Biochemist: The target is the preprotein translocase subunit SecB from Bacteroidota: MEKAAFTLTNYQFEKVNIDLTQHTSNDLLLDFDPKGAYINQESVYELTFVVTIFVQGQTAPFVLVQCKGWFNFENLSSYEAIPDYFYRNAIAILFPYVRAYVSLVTTQANVPGVIIPTLNLSGLEGSLKNNTTQK

The starting nanobody, numbered sequentially, is: QVQLQESGGGLVQAGGSLRLSCAASGRILFPITMGWFRQAPGTEREFVAAISRSDGSTYYADSVKGRFTISIDKAKNTVYLQMNSLKPEDTAVYYCAAGAGDIYGPDWDYWGQGTQVTVSS

The two are predicted to dock like this:
């Protein structure tokens, strides 16, 4: 089976919110929310990856970071031909940028910097695929 | 570092019910998948149930389907295992687990200390 080639061509942090009034403890919960959109006319996949950080037990976030990444495909015939491994690989490609940015914004806010651990996020593959739409 | 603490184990008669709880604690929590395993003496630890925090998907071992229900309280970062119609064969130490892998896989990074469930005939 011929492998579809894809490349992250750009990324952008669209939304960054840090609310120090919600930073009442260093016991944190990280929530990951990946969503996608395939733009048929350009053969471009748009990954929107939101990381939200709460102090444990609170419902209002301490940090929210929304990152969008754009992926171009080679040799992709249609939306339906997107291989399942793309979804987990796209997250893995974008995640280091998001991790670095979370560390940057928390350190610059002069609180203990939040270092998201290096993890295998393959468990988000199904969620991303199920939350991908066509444009 | 993530720590998992189970509770709710105990002694129950066959046909009875128990509800296990597992609270995650630590400085930084990021459980994508949480689940339950069990181990009877002299056996390998076996999978019981898993739930995805991200989309709520669940998966059960065949031996517990229809009797056990896994659920999660995202705000409390706590996973539950409702065990109904208990059998003596369900006697084991039950372990909570959490990880970043999918609900079918073995990528479980964090483990609790276990809680004993004993089902008497």
């Amino acid at each position: 089976m011929e492998k579809a080639a894809f490349t992250l061509t750009n990324y952008q942090f669209e939304k960054v919110n840090i609310d120090l009034t919600q930073h009442t403890s260093n016991d944190l919960l990280l929530d990951f929310d990946p969503k996608g959109a395939y733009i048929n006319q350009e053969s471009v996949y748009e990954l929107t990856f939101v990381v939200t950080i709460f102090v444990q037990g609170q419902t209002a976030p301490f940090v929210l970071v929304q990152c969008k990444g754009w992926f171009n495909f080679e040799n992709l015939s249609s939306y339906e031909a997107i291989p399942d491994y793309f979804y987990r690989n796209a997250i893995a490609i974008l995640f280091p940028y998001v991790r670095a940015y979370v560390s940057l914004v928390t350190t610059q806010a002069n609180v203990p910097g939040v270092i998201i651990p290096t993890l295998n996020l393959s468990g988000l593959e199904g969620s991303l695929k199920n939350n991908t739409t066509q444009k | 570092q993530v720590q998992l603490q189970e509770s709710g184990g105990g002694l129950v008669q066959a046909g009875g019910s128990l509800r296990l709880s597992c609270a995650a604690s630590g400085r930084i929590l990021f459980p994508i998948t949480m689940g339950w395993f069990r181990q009877a003496p002299g056996t390998e630890r076996e999978f019981v149930a898993a739930i995805s925090r991200s989309d709520g998907s669940t998966y059960y071992a065949d031996s517990v389907k229809g009797r056990f229900t896994i659920s999660i309280d995202k705000a409390k970062n706590t996973v539950y295992l409702q065990m109904n119609s208990l059998k003596p064969e369900d006697t084991a130490v039950y372990y909570c687990a959490a990880g970043a892998g999918d609900i079918y896989g073995p990528d479980w990074d964090y483990w609790g200390q276990g809680t004993q469930v004993t089902v008497s005939s």

Structural biologist: All structures and binding outcomes here are computed, not measured.

Biochemist: Does the first candidate, Leu29→Ile in the binder's CDR1, do anything to binding?

Structural biologist: The starting design, our reference, has no reliable pose, so Leu29's partners are unknown. Predicted binding weakens. The variant is also uncertainly placed, leaving the cause unclear.

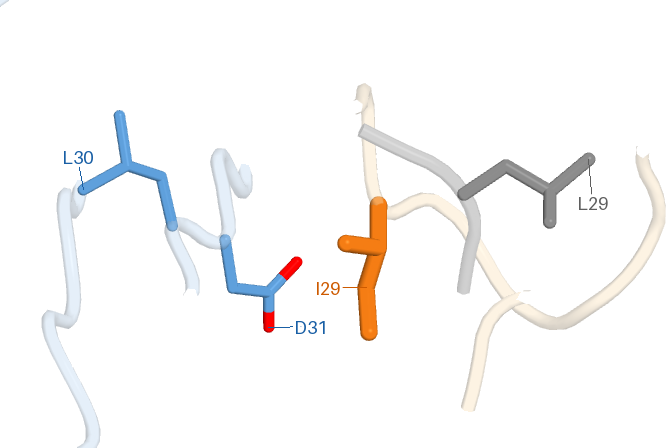
Leu29→Ile near target Leu30 and Asp31, with the old binder laid onto the new pose, the old side chain gray, the new orange and target residues blue. Each close-up shows one of several predicted models, with close polar atoms joined by dashes; the text goes by what most predictions agree on, which may be fewer bonds.

Biochemist: Which way does Arg53→Tyr, in CDR2, move binding?

Structural biologist: Arg53 has no assignable contacts either. Predicted binding goes down, again without a dependable pose to explain it.

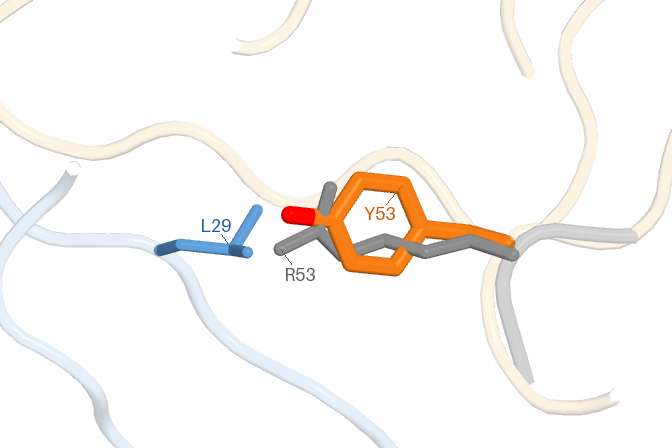
Arg53→Tyr near target Leu29, with the old binder laid onto the new pose.

Biochemist: How does Gly26→Arg, in CDR1, affect affinity?

Structural biologist: Gly26's surroundings are uncertain. Computed affinity decreases, and the placement stays unresolved.

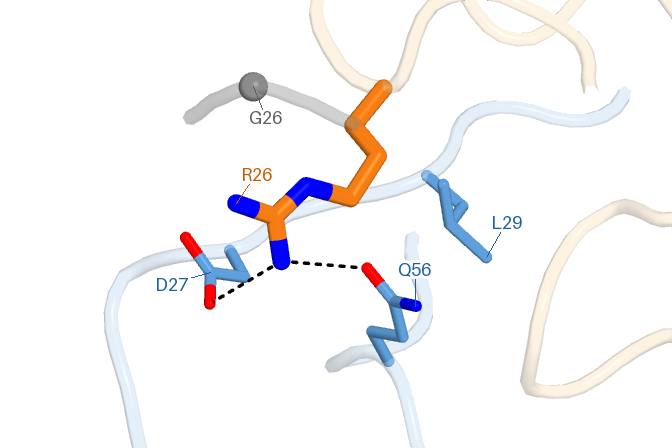
Gly26→Arg with target Asp27, Leu29 and Gln56.

Biochemist: Should I expect Ile28→Leu + Arg53→Tyr to change binding?

Structural biologist: Neither original residue has known partners. Predicted binding changes for the better, making this the reference. A pose emerges with the binder's Leu28, in CDR1, against the target's strand residues Leu28 and Leu30, while Tyr53 makes no lasting contact. Since Tyr53 alone was unfavorable, leucine's fit to this hydrophobic patch probably matters, though it is never tested alone.

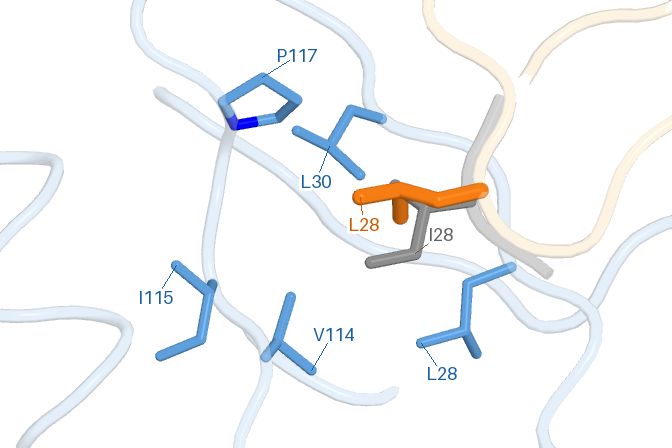
Ile28→Leu with target Leu28, Leu30, Val114, Ile115 and Pro117.

Biochemist: Is Leu29→Met likely to hurt the interaction?

Structural biologist: The binder's Leu29 forms backbone hydrogen bonds with target Leu28 and Leu30, and rests against target Leu29 and Gln56. Yes, the predicted harm is large. No clear pose survives; methionine may support that strand pairing less well.

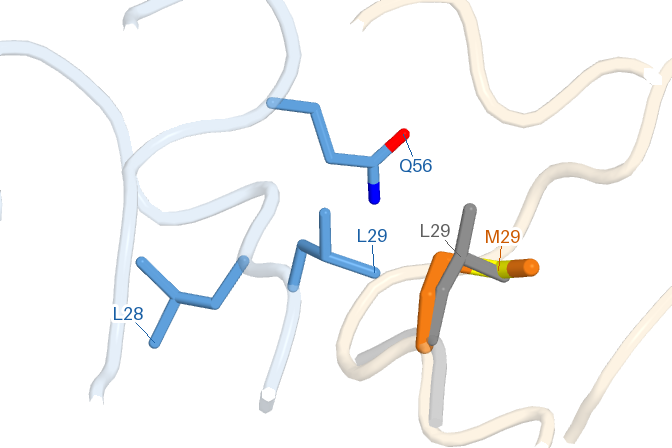
Leu29→Met with target Leu28, Leu29 and Gln56.

Biochemist: Does Phe30→Leu bind more strongly than the reference?

Structural biologist: Phe30, in CDR1, nestles against target Phe32, Pro117 and Leu119. No, modelled binding is much weaker. The pose becomes uncertain, perhaps because leucine cannot fill the space of an aromatic ring.

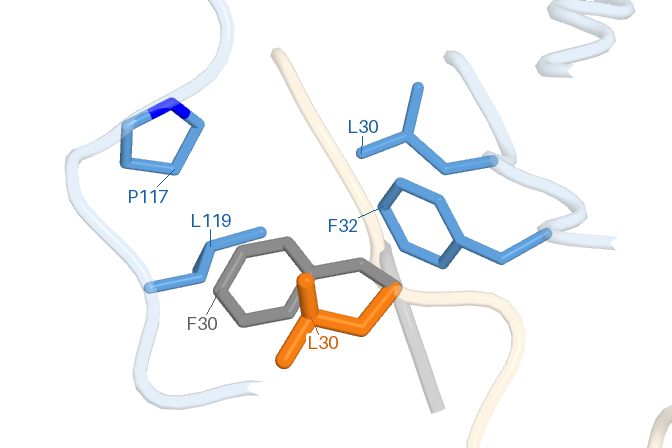
Phe30→Leu with target Leu30, Phe32, Pro117 and Leu119.

Biochemist: Does Phe30→Tyr make any difference?

Structural biologist: This replaces the same ring in that nonpolar cluster. Yes, it weakens predicted binding, though less than leucine does. The placement is unreliable; the ring remains, but its hydroxyl may be awkward in this design.

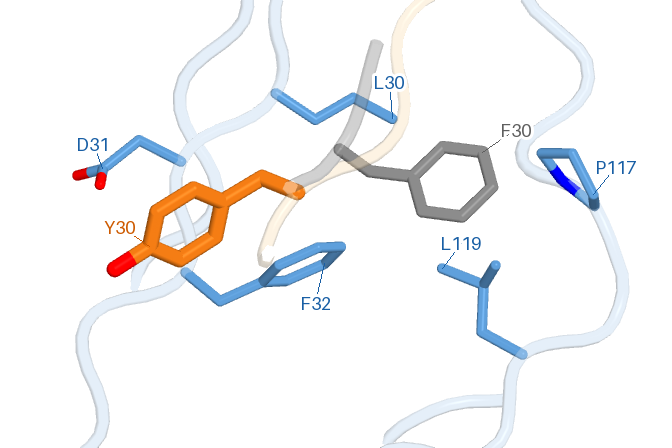
Phe30→Tyr with target Leu30, Asp31, Phe32, Pro117 and Leu119.

Biochemist: In which direction does Gly101→Asn, in CDR3, take binding?

Structural biologist: Gly101 just grazes target Asn120, Ser122 and Gly123. Predicted binding drops steeply, and the pose is lost. The loop may need glycine's small size or backbone freedom here.

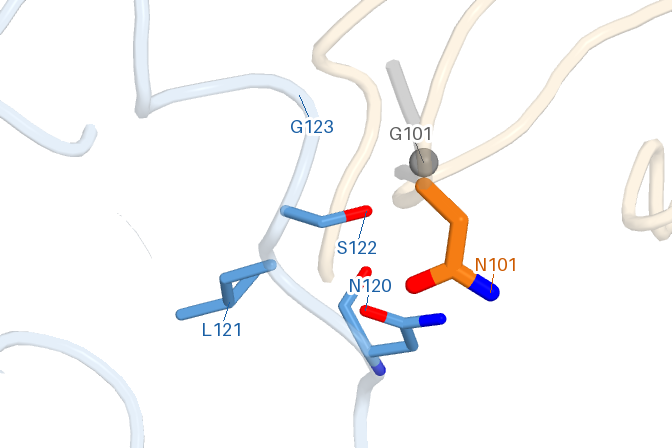
Gly101→Asn near target Asn120, Leu121, Ser122 and Gly123, with the variant laid onto the earlier design's pose.

Biochemist: What does Leu29→Ile + Asp107→Glu do to affinity?

Structural biologist: The binder's Leu29 pairs with the target strand, and Asp107 in CDR3 brushes target Asn120. Computed affinity decreases, with no convincing pose. Isoleucine was unfavorable earlier, but these substitutions cannot be separated here.

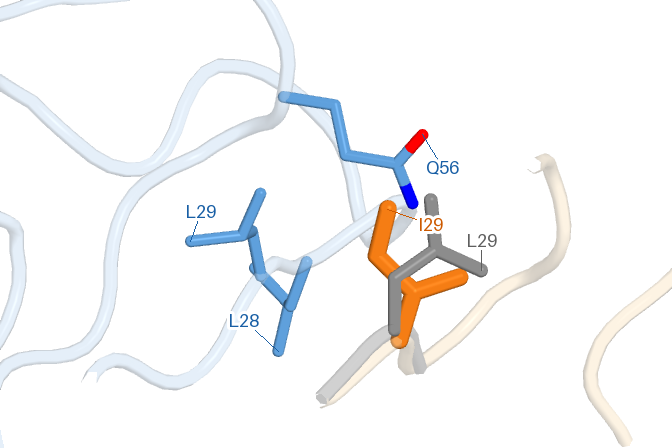
Leu29→Ile with target Leu28, Leu29 and Gln56.

Biochemist: Will Leu28→Met leave binding intact?

Structural biologist: The binder's Leu28 sits against target Leu28 and Leu30. Predicted binding changes greatly for the worse, and the placement becomes doubtful. Methionine and isoleucine are both hydrophobic, so leucine's particular shape seems to count.

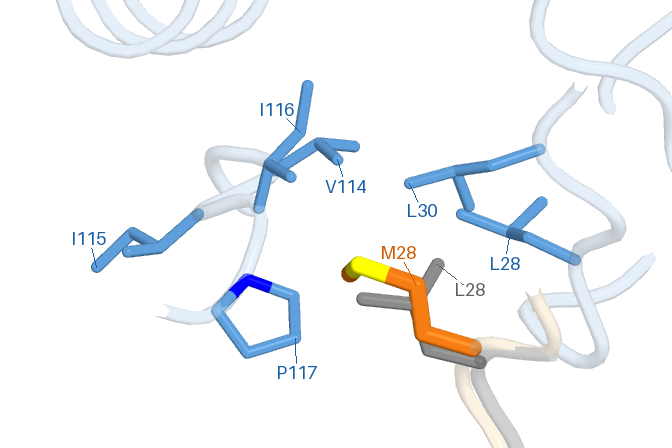
Leu28→Met with target Leu28, Leu30, Val114, Ile115, Ile116 and Pro117.

Biochemist: Would Gly26→Arg hurt on the present reference?

Structural biologist: Here Gly26's backbone hydrogen-bonds to target Gln56. Yes, the prediction is much worse, without a trustworthy pose. Arginine may crowd the site or restrict a backbone shape that glycine allows.

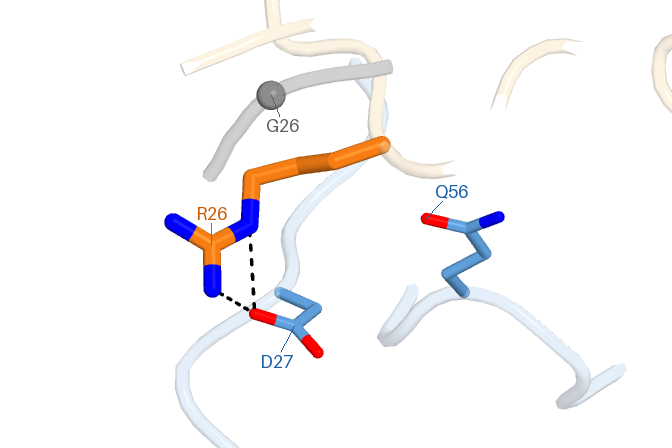
Gly26→Arg with target Asp27 and Gln56.

Biochemist: Does Thr33→Asn, in CDR1, give stronger binding?

Structural biologist: Thr33 has no consistent contact with the target. Yes, predicted binding is stronger, and this becomes the reference. Asn33 only skims target Gly123, too little to explain the gain.

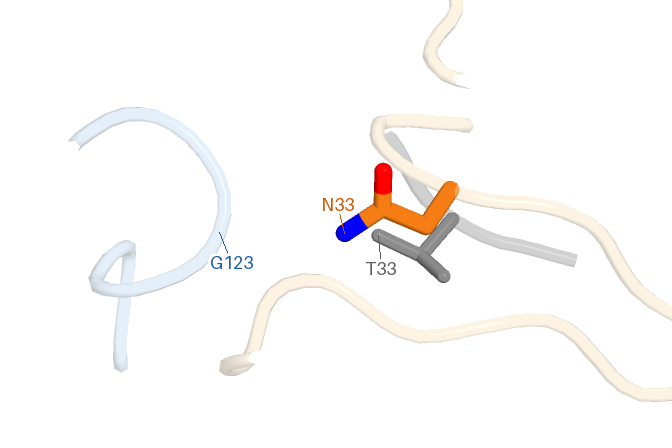
Thr33→Asn with target Gly123.

Biochemist: With Asn33 present, does Phe30→Leu alter binding?

Structural biologist: The binder's Phe30 now lies against target Leu30, Phe32, Pro117 and Leu119. Yes, it sharply weakens modelled binding. The pose is lost again, which suggests this cluster needs a broad ring.

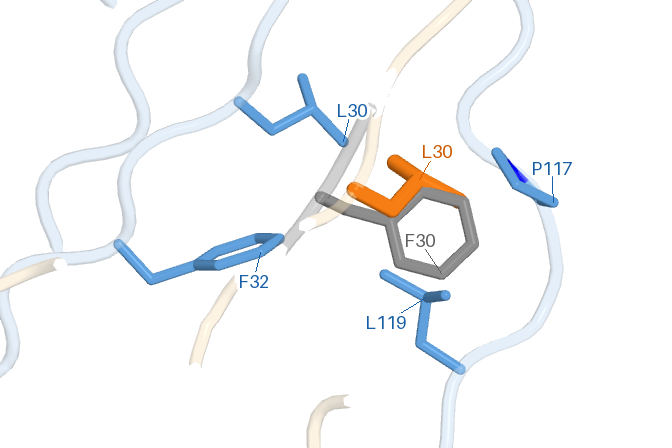
Phe30→Leu with target Leu30, Phe32, Pro117 and Leu119.

Biochemist: Does binding go up or down with Ala100→Thr, in CDR3?

Structural biologist: Ala100 touches target Leu121 and shares a backbone hydrogen bond with target Gly123. Predicted binding goes up, so we carry this forward. Thr100 keeps that bond and adds one to the backbone of target Asn120, plausibly through its hydroxyl, which alanine lacks. The binder's Arg27 also gains a salt bridge with target Asp27.

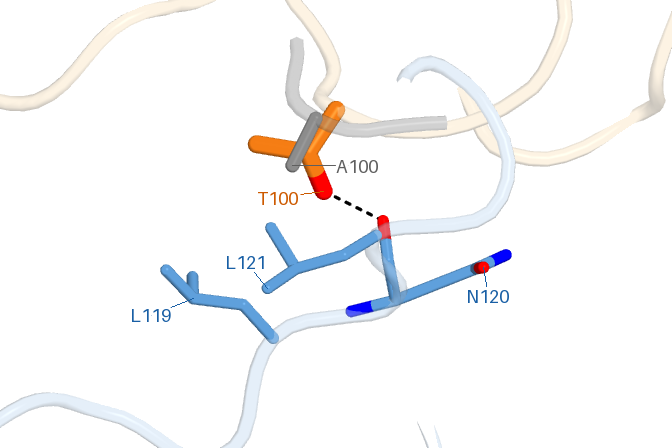
Ala100→Thr with target Leu119, Asn120 and Leu121.

Biochemist: What is the effect on affinity of Tyr104→Arg, also in CDR3?

Structural biologist: Tyr104 makes no sustained target contact. Computed affinity increases, giving a new reference. Arg104 makes none either, but the binder's Gly101 gains a backbone hydrogen bond with target Gly123, while its Asp107 loses a hydrogen bond to target Asn120. The benefit may be indirect, through a shift of the loop.

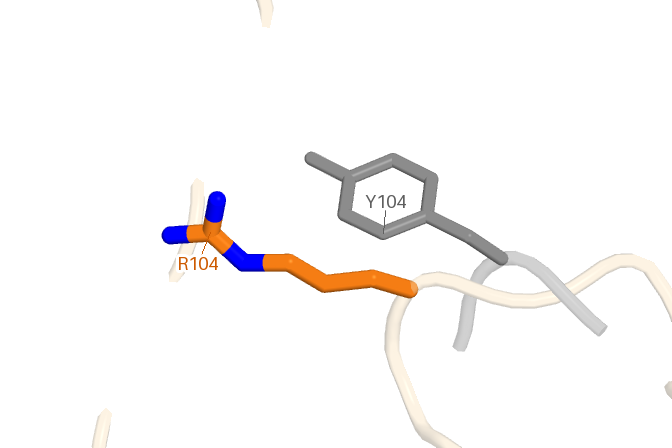
Tyr104→Arg, with no target residue close enough to draw.

Biochemist: Should Leu29→Phe preserve binding or change it?

Structural biologist: The binder's Leu29 still pairs with the backbone of target Leu28 and Leu30, and leans on Gln56. Predicted binding becomes far worse. Phe29 keeps the pairing but rests on target Leu29 instead of Gln56. Binder Ile32 picks up target Leu121, and binder Ala75 forms a backbone hydrogen bond with target Gly57. These additions don't explain the loss, though the bulky ring may nudge the binder into a poorer fit.

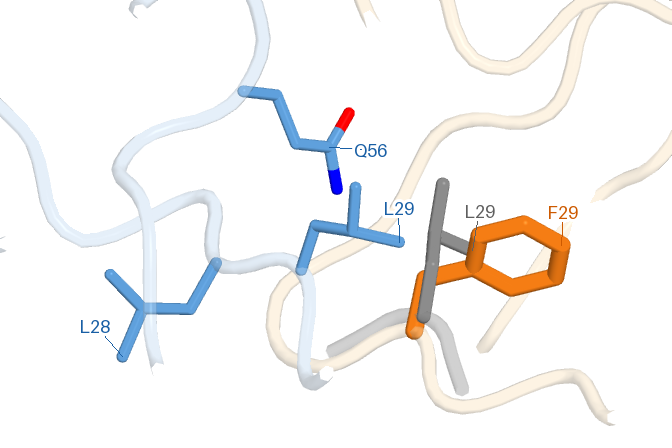
Leu29→Phe with target Leu28, Leu29 and Gln56.

Biochemist: Is Gly26→Arg + Leu29→Val likely to do harm?

Structural biologist: Both original residues touch target Gln56, and the binder's Leu29 also pairs with the strand. Yes, predicted binding suffers badly, and no dependable pose remains. Arg26 was unfavorable alone, so valine's share is unknown.

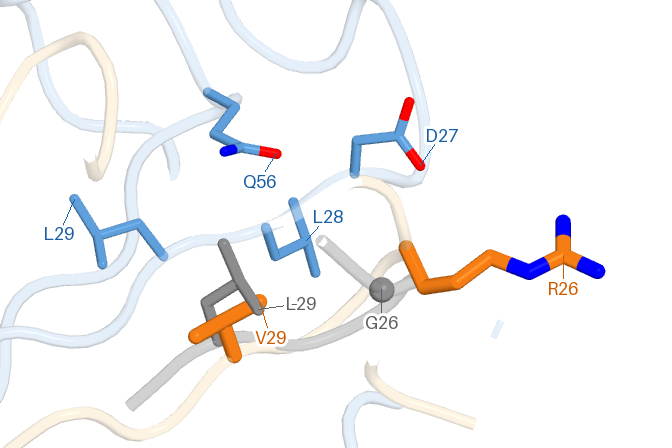
Gly26→Arg + Leu29→Val with target Asp27, Leu28, Leu29 and Gln56.

Biochemist: Does Arg27→Thr + Phe30→Tyr outperform the reference?

Structural biologist: Arg27, in CDR1, has its salt bridge with target Asp27 and a backbone hydrogen bond with target Leu28; Phe30 occupies the nonpolar cluster. No, predicted binding about matches the reference, which stays. Thr27 keeps only the backbone bond, and Tyr30 retains all of phenylalanine's partners. The salt bridge may be dispensable and tyrosine tolerable in this setting, although opposing effects could cancel.

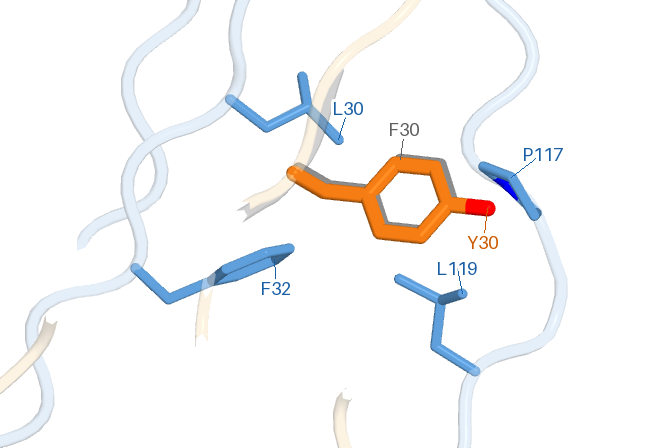
Phe30→Tyr with target Leu30, Phe32, Pro117 and Leu119.

Biochemist: Which design comes out best overall?

Structural biologist: The one carrying Ile28→Leu + Thr33→Asn + Arg53→Tyr + Ala100→Thr + Tyr104→Arg. It is predicted to bind far better than the start, with moderate confidence in its interface: QVQLQESGGGLVQAGGSLRLSCAASGRLLFPINMGWFRQAPGTEREFVAAISYSDGSTYYADSVKGRFTISIDKAKNTVYLQMNSLKPEDTAVYYCAAGTGDIRGPDWDYWGQGTQVTVSS

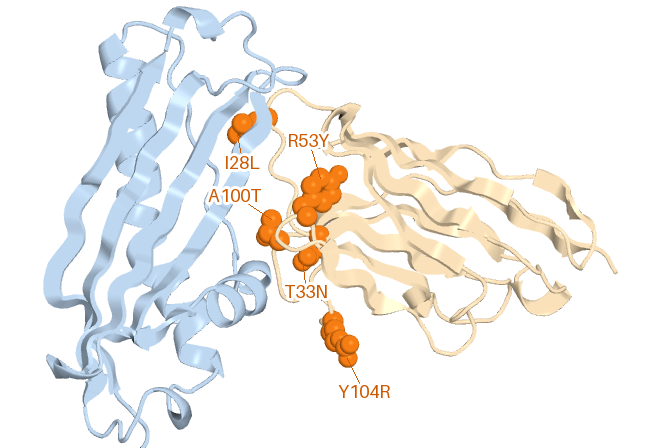
The final complex, with the target pale blue, the binder pale orange and side chains differing from the start as orange spheres.

Biochemist: So what does this target want from a binder?

Structural biologist: The predictions favor a CDR1 that pairs, backbone to backbone, with target Leu28 and Leu30 through binder positions 27 and 29, and covers the neighboring hydrophobic surface. That means glycine at 26 beside target Gln56, leucine at both 28 and 29, and an aromatic ring at 30, most reliably phenylalanine, against target Leu30, Phe32, Pro117 and Leu119. Binder Ile32 extends the coverage to target Phe32, Gly123 and Leu124.

In CDR3, they favor small residues that hydrogen-bond to target Asn120 and Gly123: threonine at 100 and glycine at 101, with Asp102's backbone reaching target Ser122. Asn33 and Arg104 also help, for less evident reasons.

They argue against enlarging the binder's Gly26 or Gly101, removing its ring at 30, or exchanging either leucine for the other hydrophobic residues tried. On this surface, side-chain shape appears to matter as much as hydrophobicity.